# Designing an antibody against a ribbon-helix-helix protein

The target is a ribbon-helix-helix domain-containing protein from Burkholderiales.

Target sequence: MCEIFIRANAQSYACESRSMRLHGVATSVRLESLFWRVLEDIAARDGMRVAQLIERLYDELVEYRGEAANFTSFLRVCCLRYQMLRADGRISADPGTRVRSLDAADVFEGLAEDLYDPRPLHAAA

Starting antibody Fv, numbered sequentially along each chain: VH: QVQLQQWGAGLLKPSETLSLTCGVYGESYSYFRLSWVRQPPGKRLEWIGEINFYEETYYHPSLKSRVTISLDMSKNQFSLNLTSVTAADTAVYFCARGRLGPDPPVDPWGQGTLVTVSS VL: DIQMTQSPSFVSASVGDRVTITCRASQGIGNLFAWYQQKPGKAPKLVIYAASRLQSGVPSRFSGSGSGTEFTLTISSLQPEDFATYYCQHNLWDLSFGQGTKLEIK

The two are predicted to dock like this:
Amino acid sequence: MCEIFIRANAQSYACESRSMRLHGVATSVRLESLFWRVLEDIAARDGMRVAQLIERLYDELVEYRGEAANFTSFLRVCCLRYQMLRADGRISADPGTRVRSLDAADVFEGLAEDLYDPRPLHAAA
Amino acid sequence: QVQLQQWGAGLLKPSETLSLTCGVYGESYSYFRLSWVRQPPGKRLEWIGEINFYEETYYHPSLKSRVTISLDMSKNQFSLNLTSVTAADTAVYFCARGRLGPDPPVDPWGQGTLVTVSS
Amino acid sequence: DIQMTQSPSFVSASVGDRVTITCRASQGIGNLFAWYQQKPGKAPKLVIYAASRLQSGVPSRFSGSGSGTEFTLTISSLQPEDFATYYCQHNLWDLSFGQGTKLEIK
């Protein structure tokens, strides 16, 4: 068990900082390189640049929660959730299916409700 | 191999609309970003905008009010319309494709179309 | 916006010389960075992507390095076909290019 973790390429957990426009404000976002690779994979799948994805996630999180506290932690959790949902077959392996087009109810079917917030985004104006 | 070929009128009068089309050949998969870039004579390359496979567009803010990029998936073609042209819009216009995958530099590029706006 | 600044603007060099061109980004862009070669009357061609990866079909005398805000392109032994204008470019938010470096034969 320990060998498969400690033999990771050290570059994979080296931090990188990139400038993002969060609500129009240039903000430095610092993440480990592996998380940048996962975010880039998600973005490419949805036809976006990684900065476009992150800026959209920020806006949607603020809209849903009223704030984006712990945003870098949120991004790391998104990366892990993406990989877990793919491993469970809940997100298609087909790169032609964008993540944004998935029906959240279908993806979350059968998951424990403590793993997700059941409120839909703006179910009614 | 992917090839881009572009066409459209190259000589315009002020206030006319620039219209260019780019065809994408030799690729059967459709995960891409398609960009328009221009180069005024003797000056740097200038990004105009892009469109993705889902037809979402992103434009340079200085051009946003005048530019439209559109995609015809059935023909693998995308187009640029730039309204109300002036002499400042004189440039060589290139289409370019973002490569598949997470590291999307633009490659290949179209052959370029010189657009001249008379004074 | 992220400003991309190249130096030098102009290089006069001989075949066989080693040439280094630098590009600076005004803000951090990670490795979302590329180098392009453009000859007169032609479209740009990709040389280096992801800051240091050599594009297929580009000779191994070309190399790139850097990350974050400072990047270099090196040609280890200049050949006649390498005389061109070189542009740096970031692809973080959009596609912004440097002003170019013209490499001419001495």

All structures and binding changes here are computer predictions, not laboratory measurements.

## The heavy-chain loops and their neighbours

Step 1. What does heavy-chain Y31Q + Y58Q do?

Result: The predicted effect is strongly positive, and both replacements are kept. In CDR-H1, Y31 rested against target G96; Q31 contacts P95 and hydrogen-bonds to its backbone. In CDR-H2, position 58 trades packing against target Q52 for a hydrogen bond, while heavy-chain E50 loses its own bond to Q52. Flexible amides may suit these polar partners.

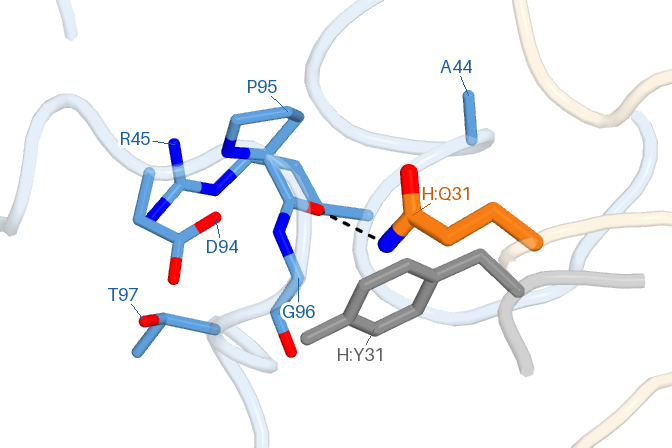
Heavy-chain Y31Q near target P95 and G96, with the old side chain gray, the new one orange and target residues blue. In every panel, a dashed line is a polar contact in that particular model; the text goes by what most predictions agree on, which may be fewer bonds.

Step 2. How does heavy-chain Q31Y + Q58L compare?

Result: It ranks far lower than the best design so far, with no reliable binding arrangement. Both replacements remove amides that bonded to the target, at P95 and Q52, and either loss could matter.

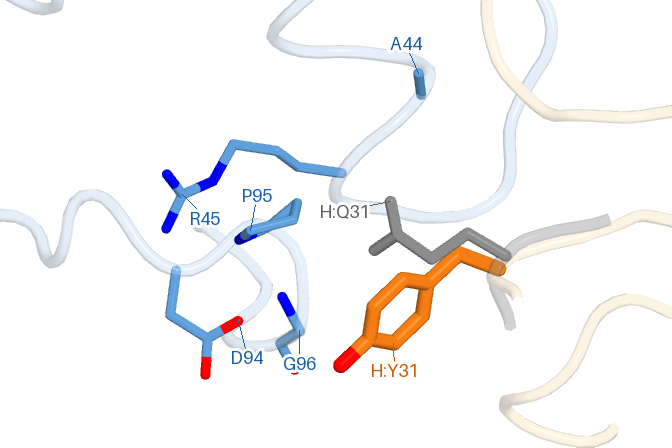
Heavy-chain Q31Y near target P95 and G96.

Step 3. What about heavy-chain E56V + light-chain I29V?

Result: The pair is predicted to be highly damaging, and the complex becomes uncertain. E56, in CDR-H2, formed salt bridges with target R98 and R100, which valine cannot do. That seems the likelier cause, since I29, in CDR-L1, only grazed S17 and R18.

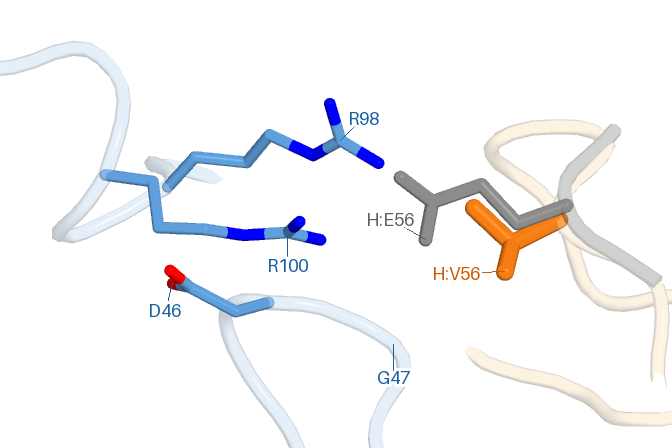
Heavy-chain E56V, overlaid on the earlier pose, near target R98 and R100.

Step 4. How does heavy-chain Y54F + light-chain L32I + N91G fare?

Result: It ranks worse. F54, in CDR-H2, still lies against target D46, G47 and R98, but without the hydroxyl it loses backbone hydrogen bonds to R45 and G96. I32 and G91 preserve their contacts with R18 and R49, though light-chain W93 loses its S19 bond and M20 contact.

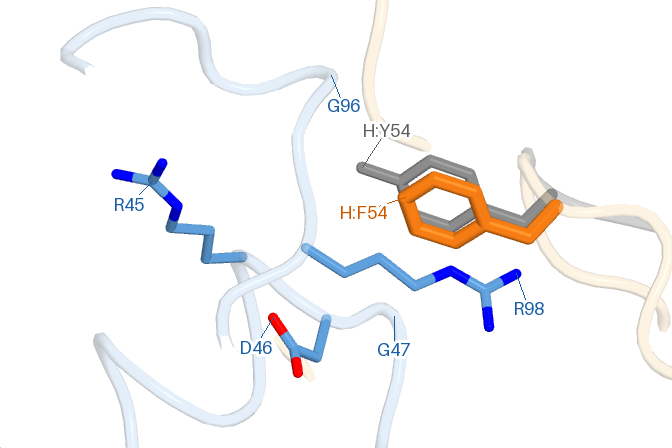
Heavy-chain Y54F among target R45, D46, G47, G96 and R98.

Step 5. And heavy-chain Y54F + light-chain I29L + G30S?

Result: The predicted effect is strongly negative, with no dependable placement. The hydroxyl is again missing, now alongside changes to two CDR-L1 residues that skimmed the target's E16–R18 strand. Losing glycine's flexibility might add to the cost.

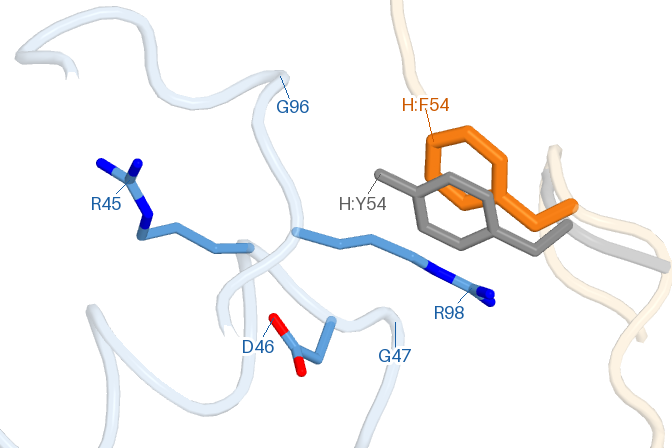
Heavy-chain Y54F, overlaid on the earlier pose, near target R45 and G96.

Step 6. What follows from heavy-chain Q31R + P105E?

Result: This ranks much lower, and its position on the target is unresolved. Arginine replaces the amide bonded to target P95 and could be repelled by nearby R45. P105, in CDR-H3, had no lasting target contact.

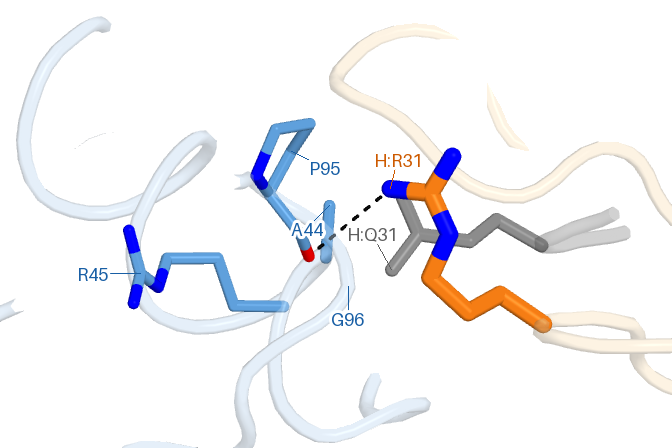
Heavy-chain Q31R near target R45 and P95.

Step 7. What does heavy-chain Y54N + D103L do?

Result: It is predicted to be very deleterious, yielding no trustworthy complex. Asparagine is probably too short to reproduce tyrosine's packing on target D46, G47 and R98. D103, in CDR-H3, lacked a consistent partner, so its share is unclear.

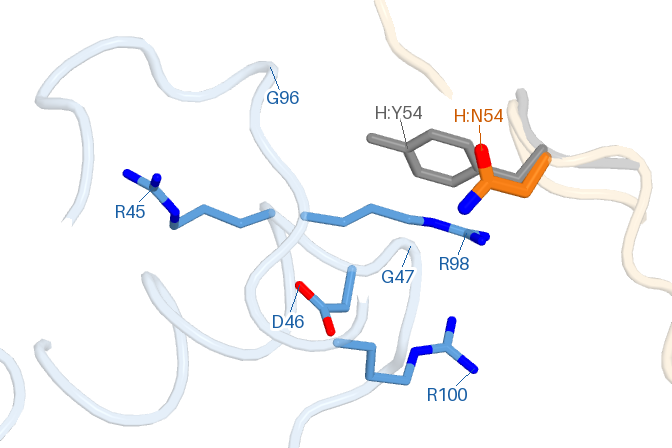
Heavy-chain Y54N, overlaid on the earlier pose, near target D46, G47 and R98.

## CDR-H3 and the target's helix and loop

Step 8. How does heavy-chain P102K + light-chain N91E compare?

Result: The variant ranks lower. P102 brushed target E40; lysine brushes R37, E40 and D41 without forming a salt bridge. E91 keeps the backbone bond to R49. Light-chain N31 gains a bond to R18, while W93 loses its bond to S19.

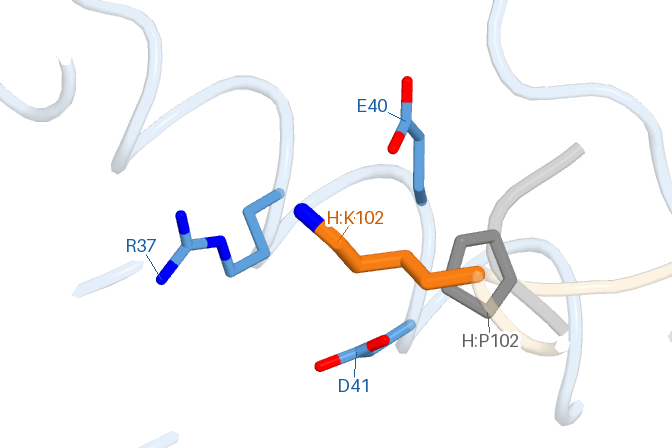
Heavy-chain P102K beside target R37, E40 and D41.

Step 9. What about heavy-chain R33I + light-chain I29V?

Result: The pair is predicted to be beneficial and joins the best design so far. R33, in CDR-H1, sat close to target R49; isoleucine packs against it instead, plausibly relieving charge repulsion. V29 only grazes R18. Heavy-chain Q31 gains contact with A44, D103 forms a salt bridge with R37, and light-chain N31 bonds to R18, although heavy-chain Q58 loses its Q52 bond. I29V's presence here strengthens the suspicion against E56V in step 3.

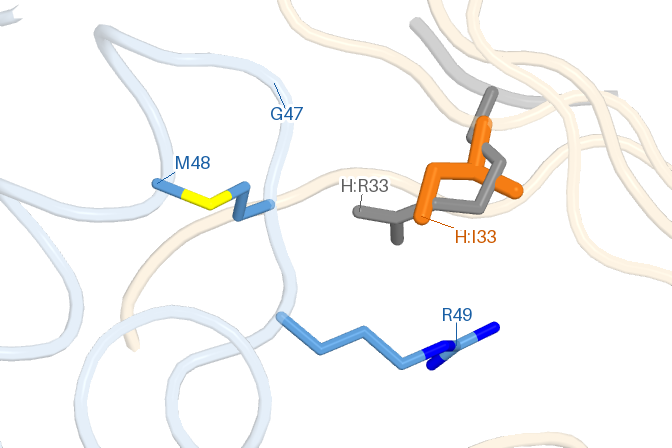
Heavy-chain R33I beside target G47, M48 and R49.

## The light-chain loops and their neighbours

Step 10. How does heavy-chain Y54N + light-chain L32E fare?

Result: The predicted effect is negative. N54 bonds to target R98 and the D46 backbone but gives up tyrosine's R45 and G96 bonds and some packing. E32, in CDR-L1, gains a salt bridge with R18 yet approaches the like-charged E40. The heavy-chain E56 bridge to R98 and the light-chain N91 bond to R49 also disappear.

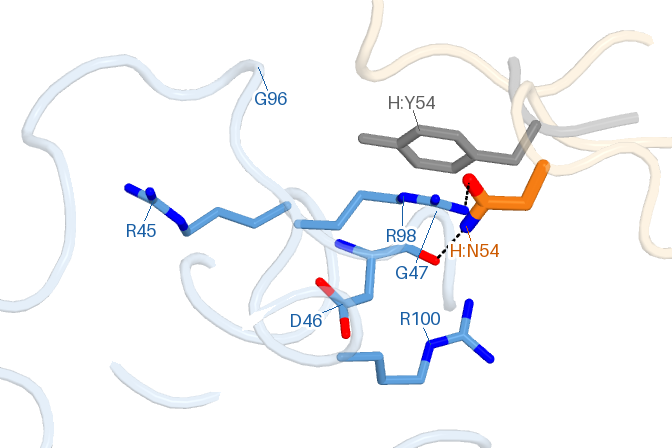
Heavy-chain Y54N near target D46 and R98.

Step 11. What happens with light-chain L92H + L95W?

Result: It ranks far worse. In CDR-L3, L92 packed against target R18, S19 and A51. Histidine contacts R18, M20 and A51 and bonds to the S19 backbone, while neighbouring W93 loses its hold on S19, perhaps displaced. W95, like leucine, hardly reaches R49. Heavy-chain Y54 also loses its G96 bond.

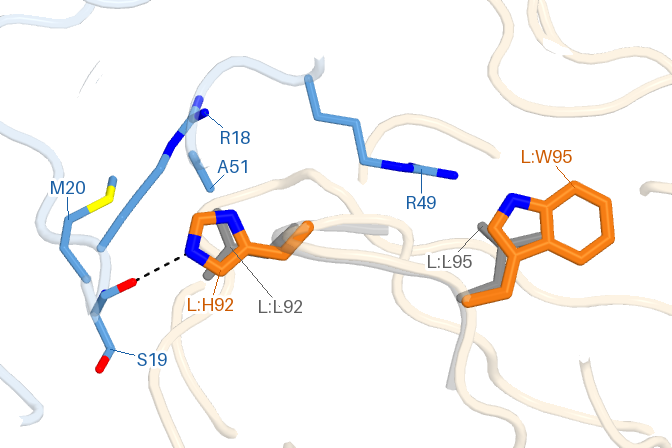
Light-chain L92H + L95W near target R18, S19, M20, R49 and A51.

Step 12. And light-chain G28H + G30Q?

Result: These are predicted to be strongly deleterious. H28 retains the backbone pairing with target S19 and adds contact with R18. Q30 packs on E16 and R18 and bonds to R18, where glycine scarcely touched. However, heavy-chain Q31 loses A44, and P102 loses its packing on R37 and E40. The extra bulk may tilt the antibody off the helix.

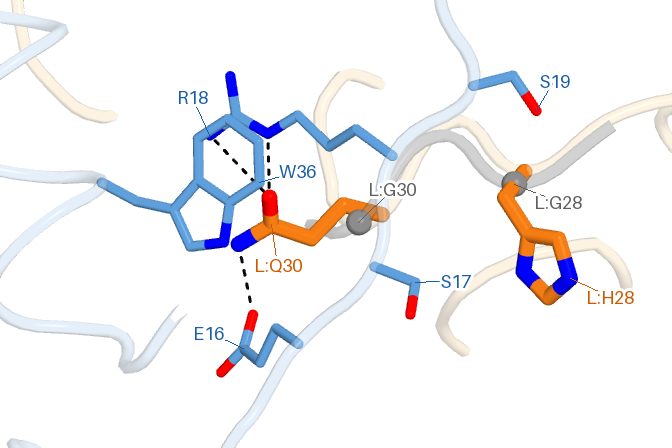
Light-chain G28H + G30Q along target E16 to S19.

Step 13. What does heavy-chain L100I + light-chain G30A + N91H do?

Result: The combination ranks far lower and has no convincing bound structure. L100, in CDR-H3, nestled against target A44 and G47, where isoleucine's branching may fit poorly. Light-chain G30 also gains bulk beside the strand, and N91, whose backbone bonded to R49, changes too.

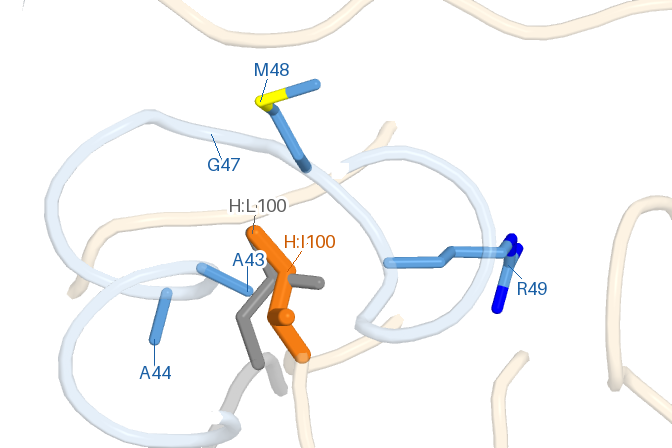
Heavy-chain L100I near target A44 and G47.

Step 14. How does heavy-chain P102K + light-chain G30D compare?

Result: The predicted effect is sharply negative, leaving the placement uncertain. The pair removes a proline that packed on target R37 and E40, and a glycine close to the strand. Both may shape their loops, and aspartate could also repel E16.

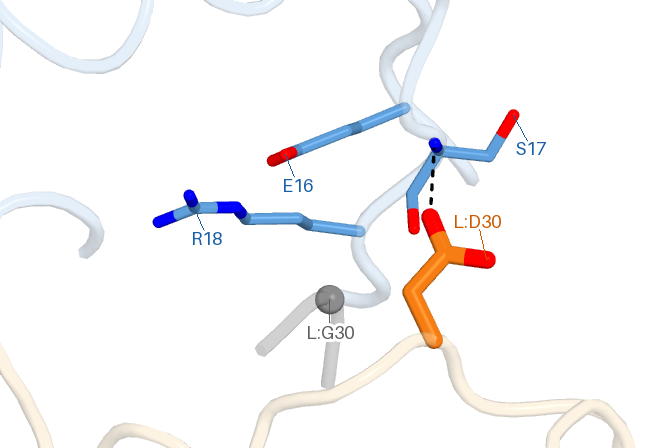
Light-chain G30D near target E16, S17 and R18.

Step 15. What about light-chain Q27H + L95Y?

Result: The pair is predicted to be neutral and is not kept. H27, in CDR-L1, stays against target S19 but loses glutamine's hydrogen bond. Y95 packs on R49, which leucine only brushed, and heavy-chain L100 gains contact with M48. These changes may cancel.

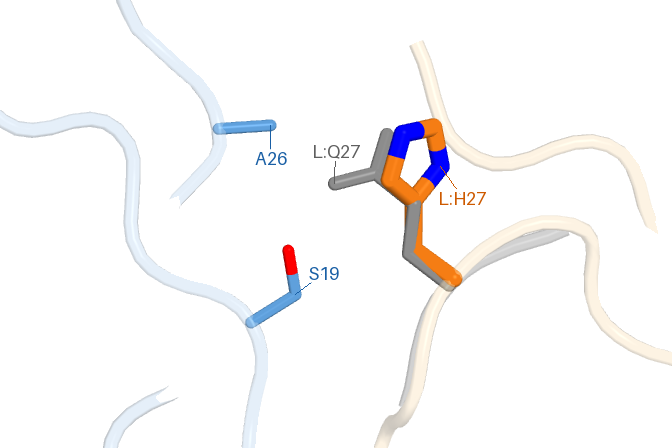
Light-chain Q27H near target S19 and A26.

## The edges of the interface

Step 16. What does heavy-chain F53I + P105E + light-chain D94N do?

Result: It is predicted to be advantageous, and all three replacements are kept. Neither heavy-chain position contacts the target consistently, before or after, and light-chain 94 still only grazes R49. Heavy-chain L100 gains packing on M48, but the contacts do little to explain the improvement. P105E's presence here makes Q31R the likelier problem in step 6.

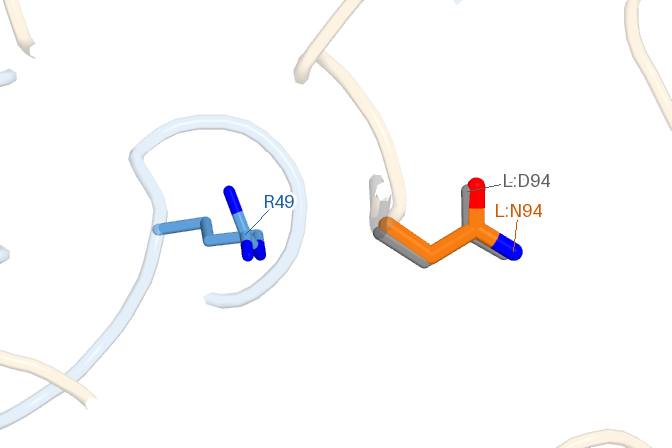
Light-chain D94N near target R49.

## What this target wants

The best design overall comes from step 16 and ranks far higher than the start. It carries heavy-chain Y31Q + R33I + F53I + Y58Q + P105E and light-chain I29V + D94N.

Final sequence: VH: QVQLQQWGAGLLKPSETLSLTCGVYGESYSQFILSWVRQPPGKRLEWIGEINIYEETQYHPSLKSRVTISLDMSKNQFSLNLTSVTAADTAVYFCARGRLGPDPEVDPWGQGTLVTVSS VL: DIQMTQSPSFVSASVGDRVTITCRASQGVGNLFAWYQQKPGKAPKLVIYAASRLQSGVPSRFSGSGSGTEFTLTISSLQPEDFATYYCQHNLWNLSFGQGTKLEIK

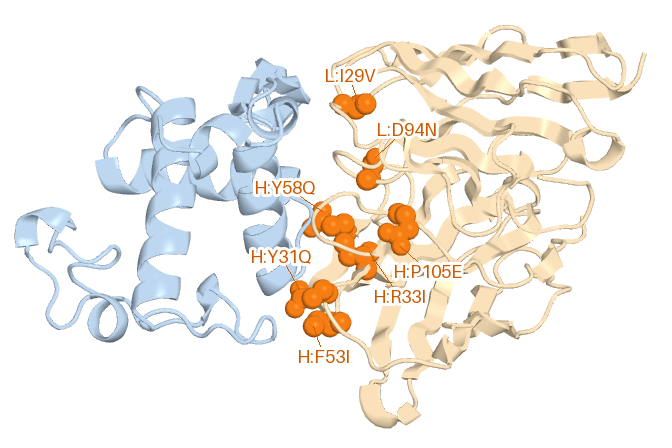
The final complex, with the target pale blue, the binder pale orange and side chains that differ from the start as orange spheres.

On the heavy chain, the predictions favor acidic residues facing target arginines: E50 with R49, E56 with R98 and R100, and D103 with R37. They favor tyrosine at 54, offering both a ring and a hydroxyl, and glutamine at 31, which ends up bonded to the R45 backbone. Nonpolar I33, L100 and P102 cover R49 and the adjoining helix.

On the light chain, they favor G28 and G30, whose backbones pair with target S19 and S17, with L32, L92 and W93 packing along that strand.

They disfavor positive charge at heavy-chain 31, 33 and 102, replacing Y54 or E56, and added bulk at the light-chain glycines. Because every step combined replacements, these individual preferences remain inferences.